Scientist: The target is nitrogen regulation protein NR(II) from Vibrio, possibly just one domain of it: AILNNMVTATLILDDGLAIRYANPAAELLFSQSAKRIVEQSLSQLIQHASFDLALLTQPLQSGQSITDSDVTFVVDGRPLMLEVTVSPITWQRQLMLLVEMRKIDQQRRLTQELNQHAQQQAAKLLVRGLAHEIKNPLGGLRGAAQLLEKMLPDPSLTEYTHIIIEQADRLRALVDRLLGPQKPGKKTQ

The starting binder is: DERERRRIEERAEEDEEEVEEIKRVVKKGERRIDERLGSGKDGGEEIARVMRIILRLLNRLIRLVEEFLEIVKRKDRRRRRRRFRRRRRQ

A model of the two together, with the target as the first chain:
């Protein structure tokens, strides 16, 4: 009952990807009656997809939904640009797949891609800035410990300055590893 | 890919373990410095003071690294949203 009132085009597939139900929004999306849709195999209905349609079965094993907002299906020679969500459901006492599809326009897709790219660039700059804020005082601390080591009246006290220097070097190495390889050539501590 | 995900998770665990080991070594060093220089006969008071200042700064930096690790872990979770693997583009 709820499926018939949804704006989102919906199919129900069994574990072999046979189409068992199509709602009215799916009839509009595919420009075919629900009767015709359920009589076809998935590969007959969708002549080409931007991913292997066998991957639709992944939620049957994981128990988790998958959403992809960058999907293309070719239906009757027409490309459809879609957001697709696949969820596991129980239908007639059988584990099945609920496939929800929503048209997206090209302008909204480009805006989402630009926003994601901008967020990734900002995150990279933040991580690098934080790393430098940590490494700069580590260098100063290491230098202070080295200077102290030269001034120690008892050589056995170098054990303690060595601990400080060694742990500072380990922290610096850890921070460098968190940045990952970004430039050609490797950096050493 | 499951293999790549395991490698990322293993690296994160290794980084957390490294920080915890660093904390243990520093704390142990702090106790040994206090024992050695707190009972020292001569000249140790100024050295102990300078060492304590350096160790306080190191402990602050360790805490900042812990927060840095948490930021990186949150980004890794957001990047791991499930998607269908695309066919190769031509």
């Amino acid at each position: 009952a709820i499926l018939n009132n949804m704006v989102t085009a919906t199919l129900i597939l069994d574990d072999g990807l046979a189409i068992r139900y199509a709602n009215p929004a799916a009839e509009l999306l595919f420009s075919q009656s629900a009767k015709r849709i359920v009589e076809q195999s998935l590969s007959q209905l969708i002549q080409h997809a931007s991913f292997d349609l066998a991957l639709l079965t992944q939620p049957l094993q994981s128990g988790q939904s998958i959403t992809d907002s960058d999907v293309t299906f070719v239906v009757d020679g027409r490309p459809l640009m879609l957001e697709v969500t696949v969820s596991p459901i129980t239908w007639q006492r059988q584990l099945m797949l609920l496939v929800e599809m929503r048209k997206i326009d090209q302008q909204r897709r480009l805006t989402q891609e630009l926003n994601q790219h901008a967020q990734q660039q900002a995150a990279k700059l933040l991580v690098r800035g934080l790393a430098h804020e940590i490494k700069n005082p580590l260098g100063g601390l290491r230098g202070a410990a080295q200077l102290l080591e030269k001034m120690l009246p008892d050589p056995s006290l170098t054990e303690y300055t060595h601990i400080i220097i060694e742990q500072a070097d380990r922290l610096r190495a850890l921070v460098d590893r968190l940045l990952g390889p970004q430039k050609p050539g490797k950096k050493t501590q | 890919d499951e293999r790549e995900r395991r490698r990322i998770e293993e690296r994160a665990e290794e980084d957390e373990e490294e920080v915890e080991e660093i904390k243990r070594v520093v704390k142990k060093g702090e106790r040994r410095i206090d024992e050695r220089l707190g009972s020292g006969k001569d000249g140790g008071e100024e050295i102990a003071r300078v060492m304590r200042i350096i160790l306080r700064l190191l402990n602050r930096l360790i805490r900042l690294v812990e927060e840095f690790l948490e930021i990186v872990k949150r980004k890794d979770r957001r990047r791991r949203r499930r998607r269908f693997r695309r066919r190769r583009r031509q």

Colleague: All the structures and binding effects here are computed predictions, and none is a measurement.

Scientist: The first trial is E21W. In the binder's first helix, E21 only grazes the target's R170. Is predicted binding worse or better?

Colleague: Worse. The variant has no reliable pose, so any reason is a guess, but a bulky, neutral ring may suit the neighbourhood of an arginine less than an acid does.

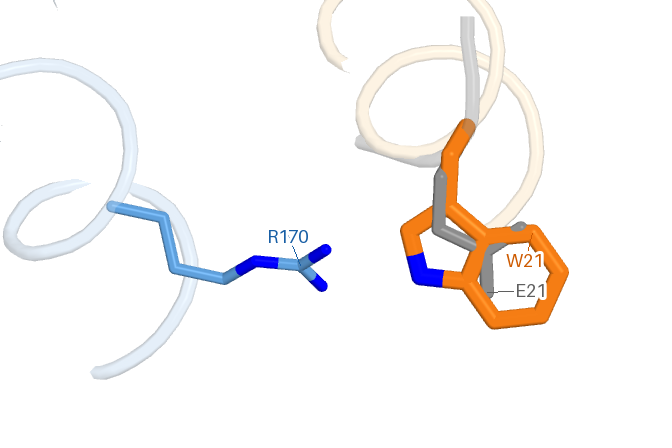
E21W is overlaid on the earlier pose near target R170, with the old side chain gray, the new one orange and target residues blue. Dashes in these pictures mark polar contacts in a single prediction; some don't hold up in repeat predictions, and the text doesn't count them.

Scientist: R36, in the same helix, forms a salt bridge with target D154, hydrogen-bonds to S156 and rests against L157 and Y160. Would R36G change predicted binding?

Colleague: Yes, it becomes far weaker, and the pose is uncertain. Glycine has no side chain to make those contacts, and it also tends to destabilize helices.

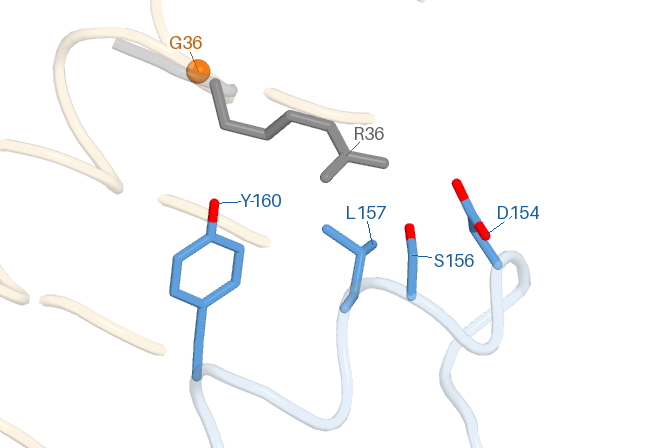
R36G is overlaid on the earlier pose beside target D154, S156, L157 and Y160.

Scientist: Binder E18, also in the first helix, pairs with target R170 and leans on L174. Will E18Y let the binder engage more strongly?

Colleague: No, far less strongly, the predictions say. No dependable pose emerges. Tyrosine cannot form a salt bridge, and that probably matters beside the target's arginines.

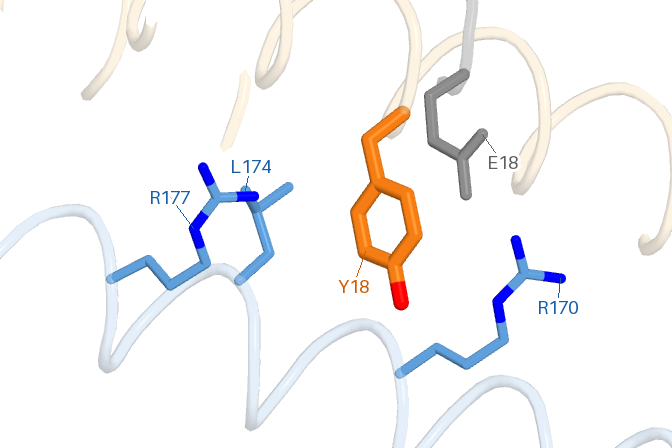
E18Y is shown with target R170, L174 and R177.

Scientist: In the binder's second helix, L55 touches target I164. Does L55F tend to improve or spoil binding?

Colleague: It is predicted to improve it, so this becomes the baseline, the best design so far. F55 keeps I164 and adds target Y160 and I163. Some nearby contacts shift, with binder R36 leaving Y160, but the broad ring seems to cover this hydrophobic patch more fully.

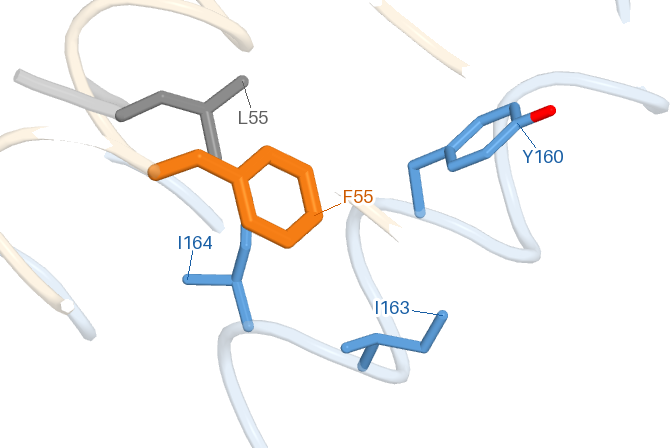
L55F is shown with target Y160, I163 and I164.

Scientist: Farther along that helix, I71 just brushes target L130. Is binding worse or better with I71V?

Colleague: Neither; the prediction is about unchanged, and I71 stays. Valine settles against L130, so isoleucine's extra carbon appears to add little.

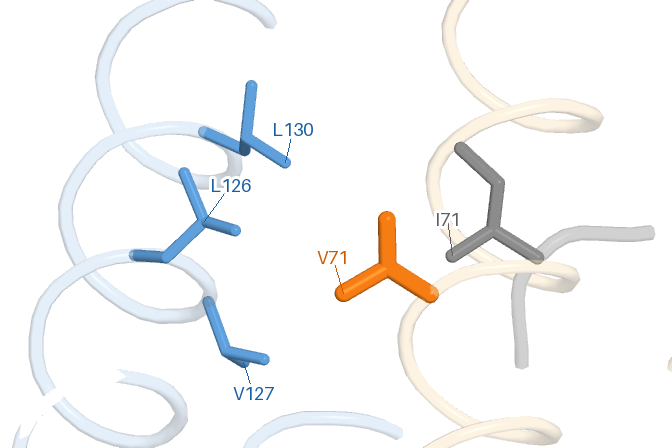
I71V is shown with target L126, V127 and L130.

Scientist: I22, in the binder's first helix, lies against target Q167, R170 and L171. Would I22L bind any differently from the baseline?

Colleague: Yes, far more weakly in the prediction. Leucine touches the same residues, so its contacts don't explain the drop. Binder V19 loses target L174 while D15 and V65 gain it, which may mean that the different branching disturbs the local fit.

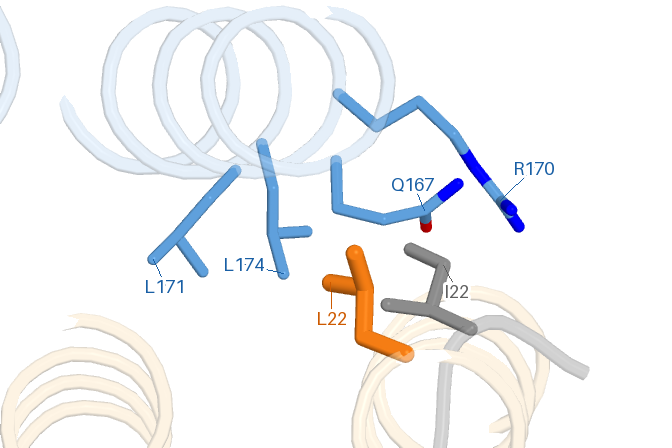
I22L is shown with target Q167, R170, L171 and L174.

Scientist: Binder F55 covers target Y160, I163 and I164. Will F55M give a stronger hold?

Colleague: No, a weaker one is predicted, so F55 stays. Methionine reaches only I164, as leucine did. Both comparisons suggest that the ring's breadth matters more than hydrophobicity alone.

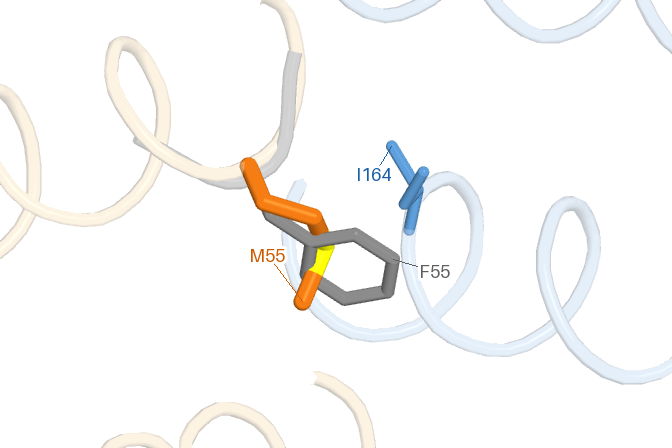
F55M is shown near target I164, with the old binder overlaid on the new pose.

Scientist: L61, in the binder's second helix, meets target P137 and L138. Does L61F help or harm binding?

Colleague: It harms predicted binding. The ring keeps those partners and adds target L141, so an added contact need not be a gain. The cause is unclear, though the ring may crowd a spot that leucine already fills.

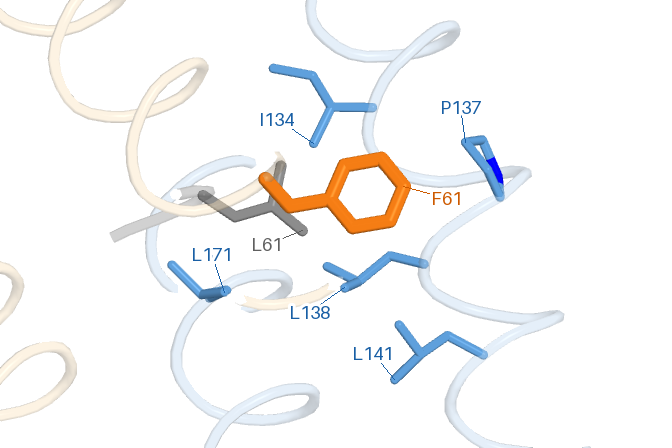
L61F is shown with target I134, P137, L138, L141 and L171.

Scientist: In the current baseline, binder E18 bridges to both R170 and R177 of the target and touches L174. Is binding worse or better with E18D?

Colleague: Worse, by prediction. Aspartate keeps the salt bridge to R177 but loses R170 and L174. Taken with the tyrosine result, this suggests that the position needs both glutamate's charge and its reach.

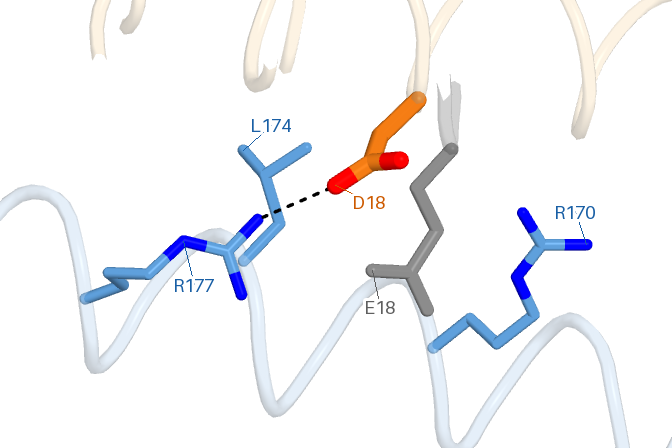
E18D is shown with target R170, L174 and R177.

Scientist: I47, early in the binder's second helix, contacts target L148 and P153. Would I47V make any difference?

Colleague: Yes, predicted binding is stronger, and this mutation joins F55 in the baseline. Valine keeps P153 and trades L148 for L157, while binder R87 gains a hydrogen bond to the backbone of target F51. The smaller side chain may sit more comfortably against the target loop carrying P153.

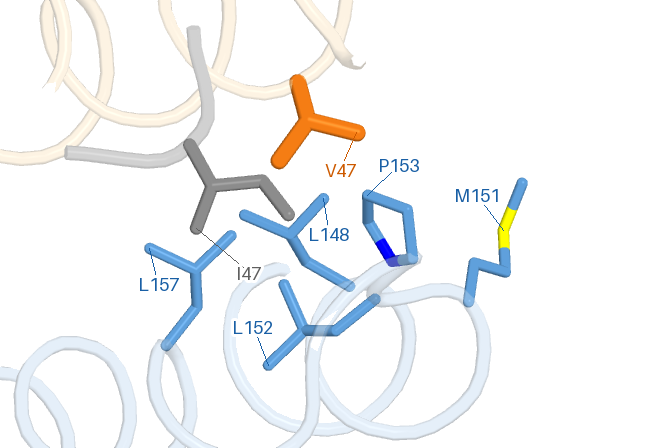
I47V is shown with target L148, M151, L152, P153 and L157.

Scientist: In the binder's first helix, I33 rests on target Y160. Will I33V strengthen the interaction?

Colleague: No, it is expected to weaken it. Valine still touches Y160, perhaps less snugly. Far away, binder R87 swaps its hydrogen bond to target F51 for a salt bridge with D52, so the contacts point to no single cause.

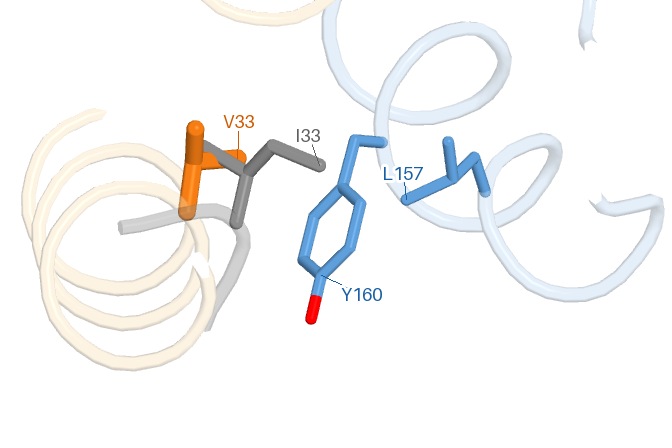
I33V is shown with target L157 and Y160.

Scientist: Binder D15, earlier in that helix, makes a salt bridge with target R177. Does D15I improve or spoil binding?

Colleague: It spoils predicted binding badly, and the binder can no longer be placed with confidence. Isoleucine offers R177 no countercharge, and the nearby target leucines apparently cannot make up for that.

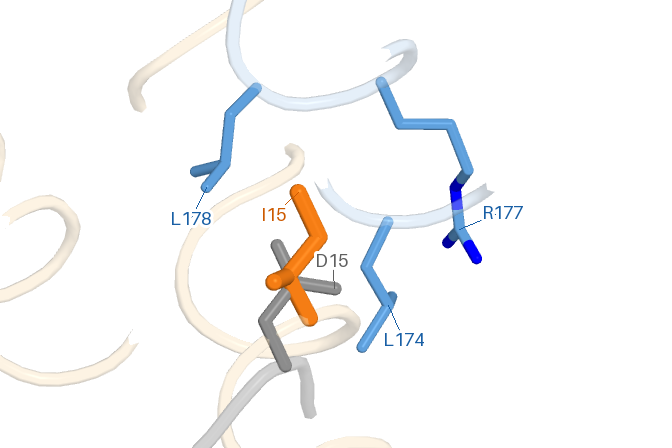
D15I is shown with target L174, R177 and L178.

Scientist: L64, in the binder's second helix, sits against target I134. Is binding worse or better with L64Y?

Colleague: Neither; it is computed to be much the same, so L64 stays. Tyrosine keeps the I134 contact and finds no new partner. There seems to be room for the ring but no reward for it.

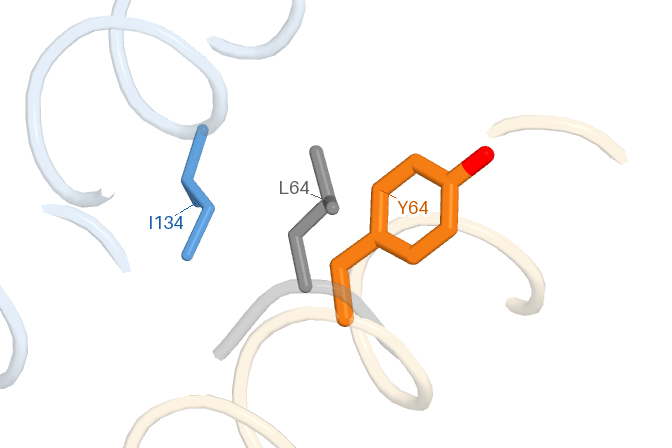
L64Y is shown with target I134.

Scientist: Nearby, binder I62 touches target L171. Would I62K bind differently from the baseline?

Colleague: Yes, far more weakly, according to the prediction. Lysine still reaches L171, but it probably brings an unpaired charge into a hydrophobic part of the interface. Binder E21 also loses a salt bridge it had formed with target R170, and E18 comes away from L174.

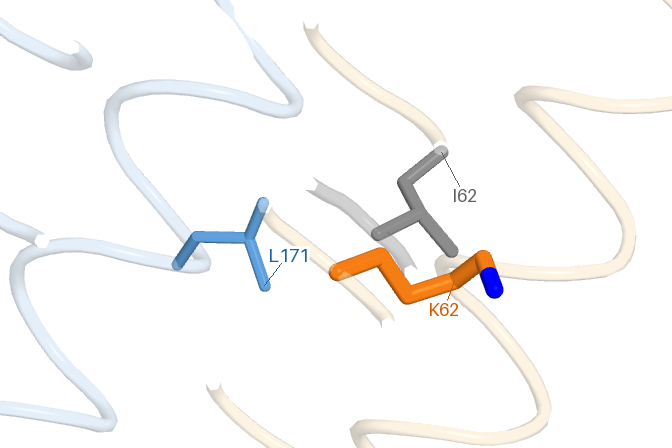
I62K is shown with target L171.

Scientist: R86, in the binder's tail, forms a salt bridge with target D70 and hydrogen-bonds to its backbone. Will R86Q make the binder hold on more strongly?

Colleague: No, about as strongly in the prediction, so R86 stays. Glutamine gives up D70 and only skims the target's L55, and binder R87 loses hydrogen bonds to target S50 and F51. These polar links may be worth little because water competes for them in a flexible tail.

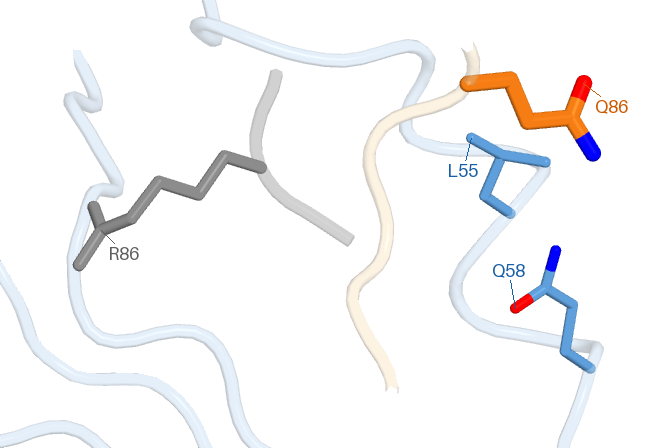
R86Q is shown near target L55 and Q58, with the old binder overlaid on the new pose.

Scientist: F68, in the binder's second helix, nestles among target V127, L130, A131, I134, V175 and L178. Does F68M help or harm binding?

Colleague: It helps predicted binding, and it enters the baseline alongside F55 and V47. Methionine lets go of L130 and I134, keeps the rest and reaches L179. Binder I71 also gains target A123, and D15 and V65 gain L174. A flexible chain may follow this hydrophobic pocket better than a rigid ring.

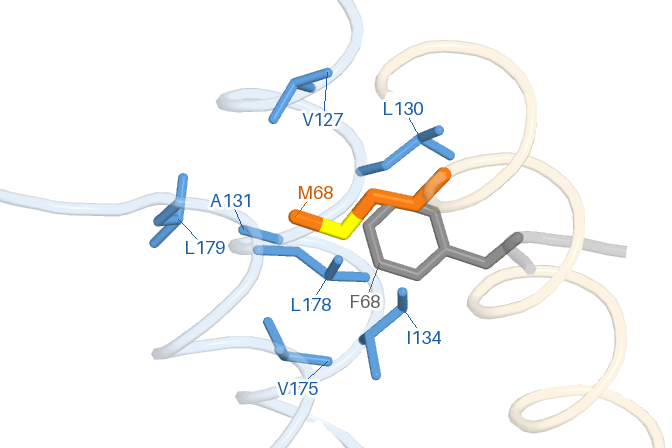
F68M is shown with target V127, L130, A131, I134, V175, L178 and L179.

Scientist: I8, near the start of the binder's first helix, has no lasting contact with the target. Is binding worse or better with I8R?

Colleague: Neither; the prediction hardly moves, and I8 stays. Arginine finds no steady partner either, presumably because the position lies outside the interface.

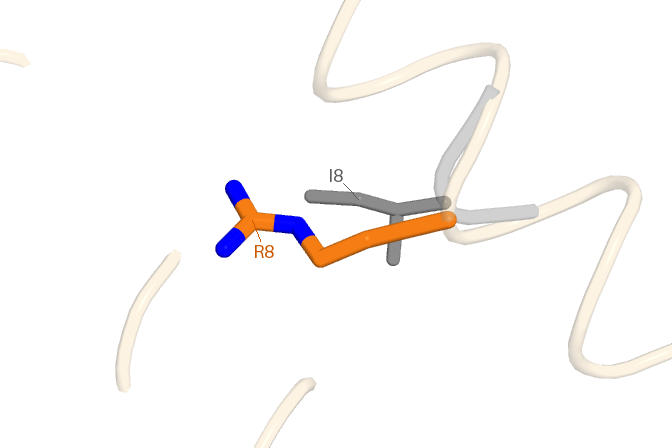
I8R is shown with the old binder overlaid on the new pose and no target residue close enough to draw.

Scientist: L57, in the binder's second helix, lies against target L141. Would L57K change binding?

Colleague: No, essentially no change is predicted, and L57 stays. Lysine keeps the L141 contact, possibly through its hydrocarbon stem with the charge left in water, an option it may lack at position 62. Binder R86 loses target D70 here too, again at no evident cost.

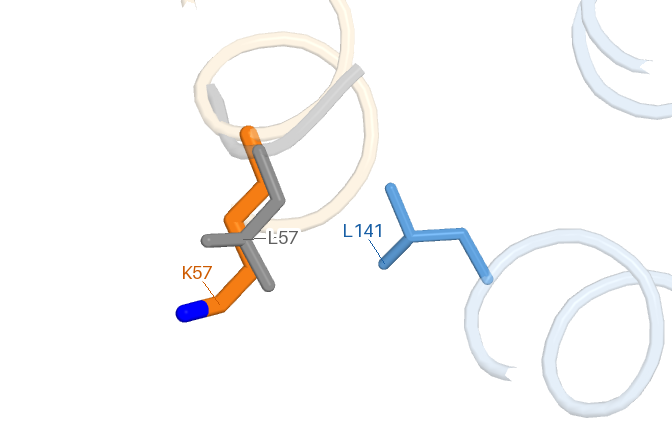
L57K is shown with target L141.

Scientist: Which design comes out best overall?

Colleague: The one carrying I47V, L55F and F68M. It is predicted to bind far better than the starting design, with a confidently modelled interface. Its sequence is: DERERRRIEERAEEDEEEVEEIKRVVKKGERRIDERLGSGKDGGEEVARVMRIIFRLLNRLIRLVEEMLEIVKRKDRRRRRRRFRRRRRQ

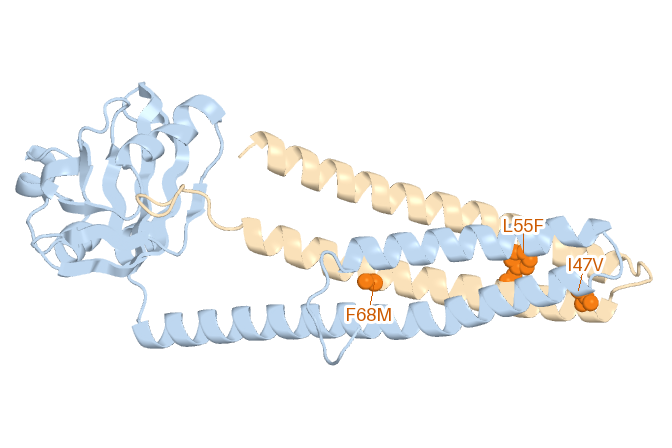
The whole final complex is shown with the target pale blue, the binder pale orange and the side chains that differ from the start as orange spheres.

Scientist: So what does this target want from a binder?

Colleague: The predictions favor a closely fitted hydrophobic face against the target's helices, with each side chain shaped to its spot. On the binder's second helix, that means a small valine at 47 beside target P153, an aromatic ring at 55 across Y160, I163 and I164, and a flexible methionine at 68 among V127, A131, V175, L178 and L179. Leucine is preferred to phenylalanine at 61, and isoleucine to lysine at 62. On the first helix, isoleucine is favored at 22 and 33, where even close relatives fare worse.

They also favor charged partners alongside that face: binder D15 for target R177, the longer E18 for R170, and R36 for D154 and S156, with glutamate preferred to tryptophan at 21. Binder positions 8, 57, 64, 71 and 86 tolerate the substitutions tried. What the predictions argue against is removing or shortening the charged anchors on the first helix, putting a charge against target L171, and assuming that a larger side chain or an extra contact makes a better fit.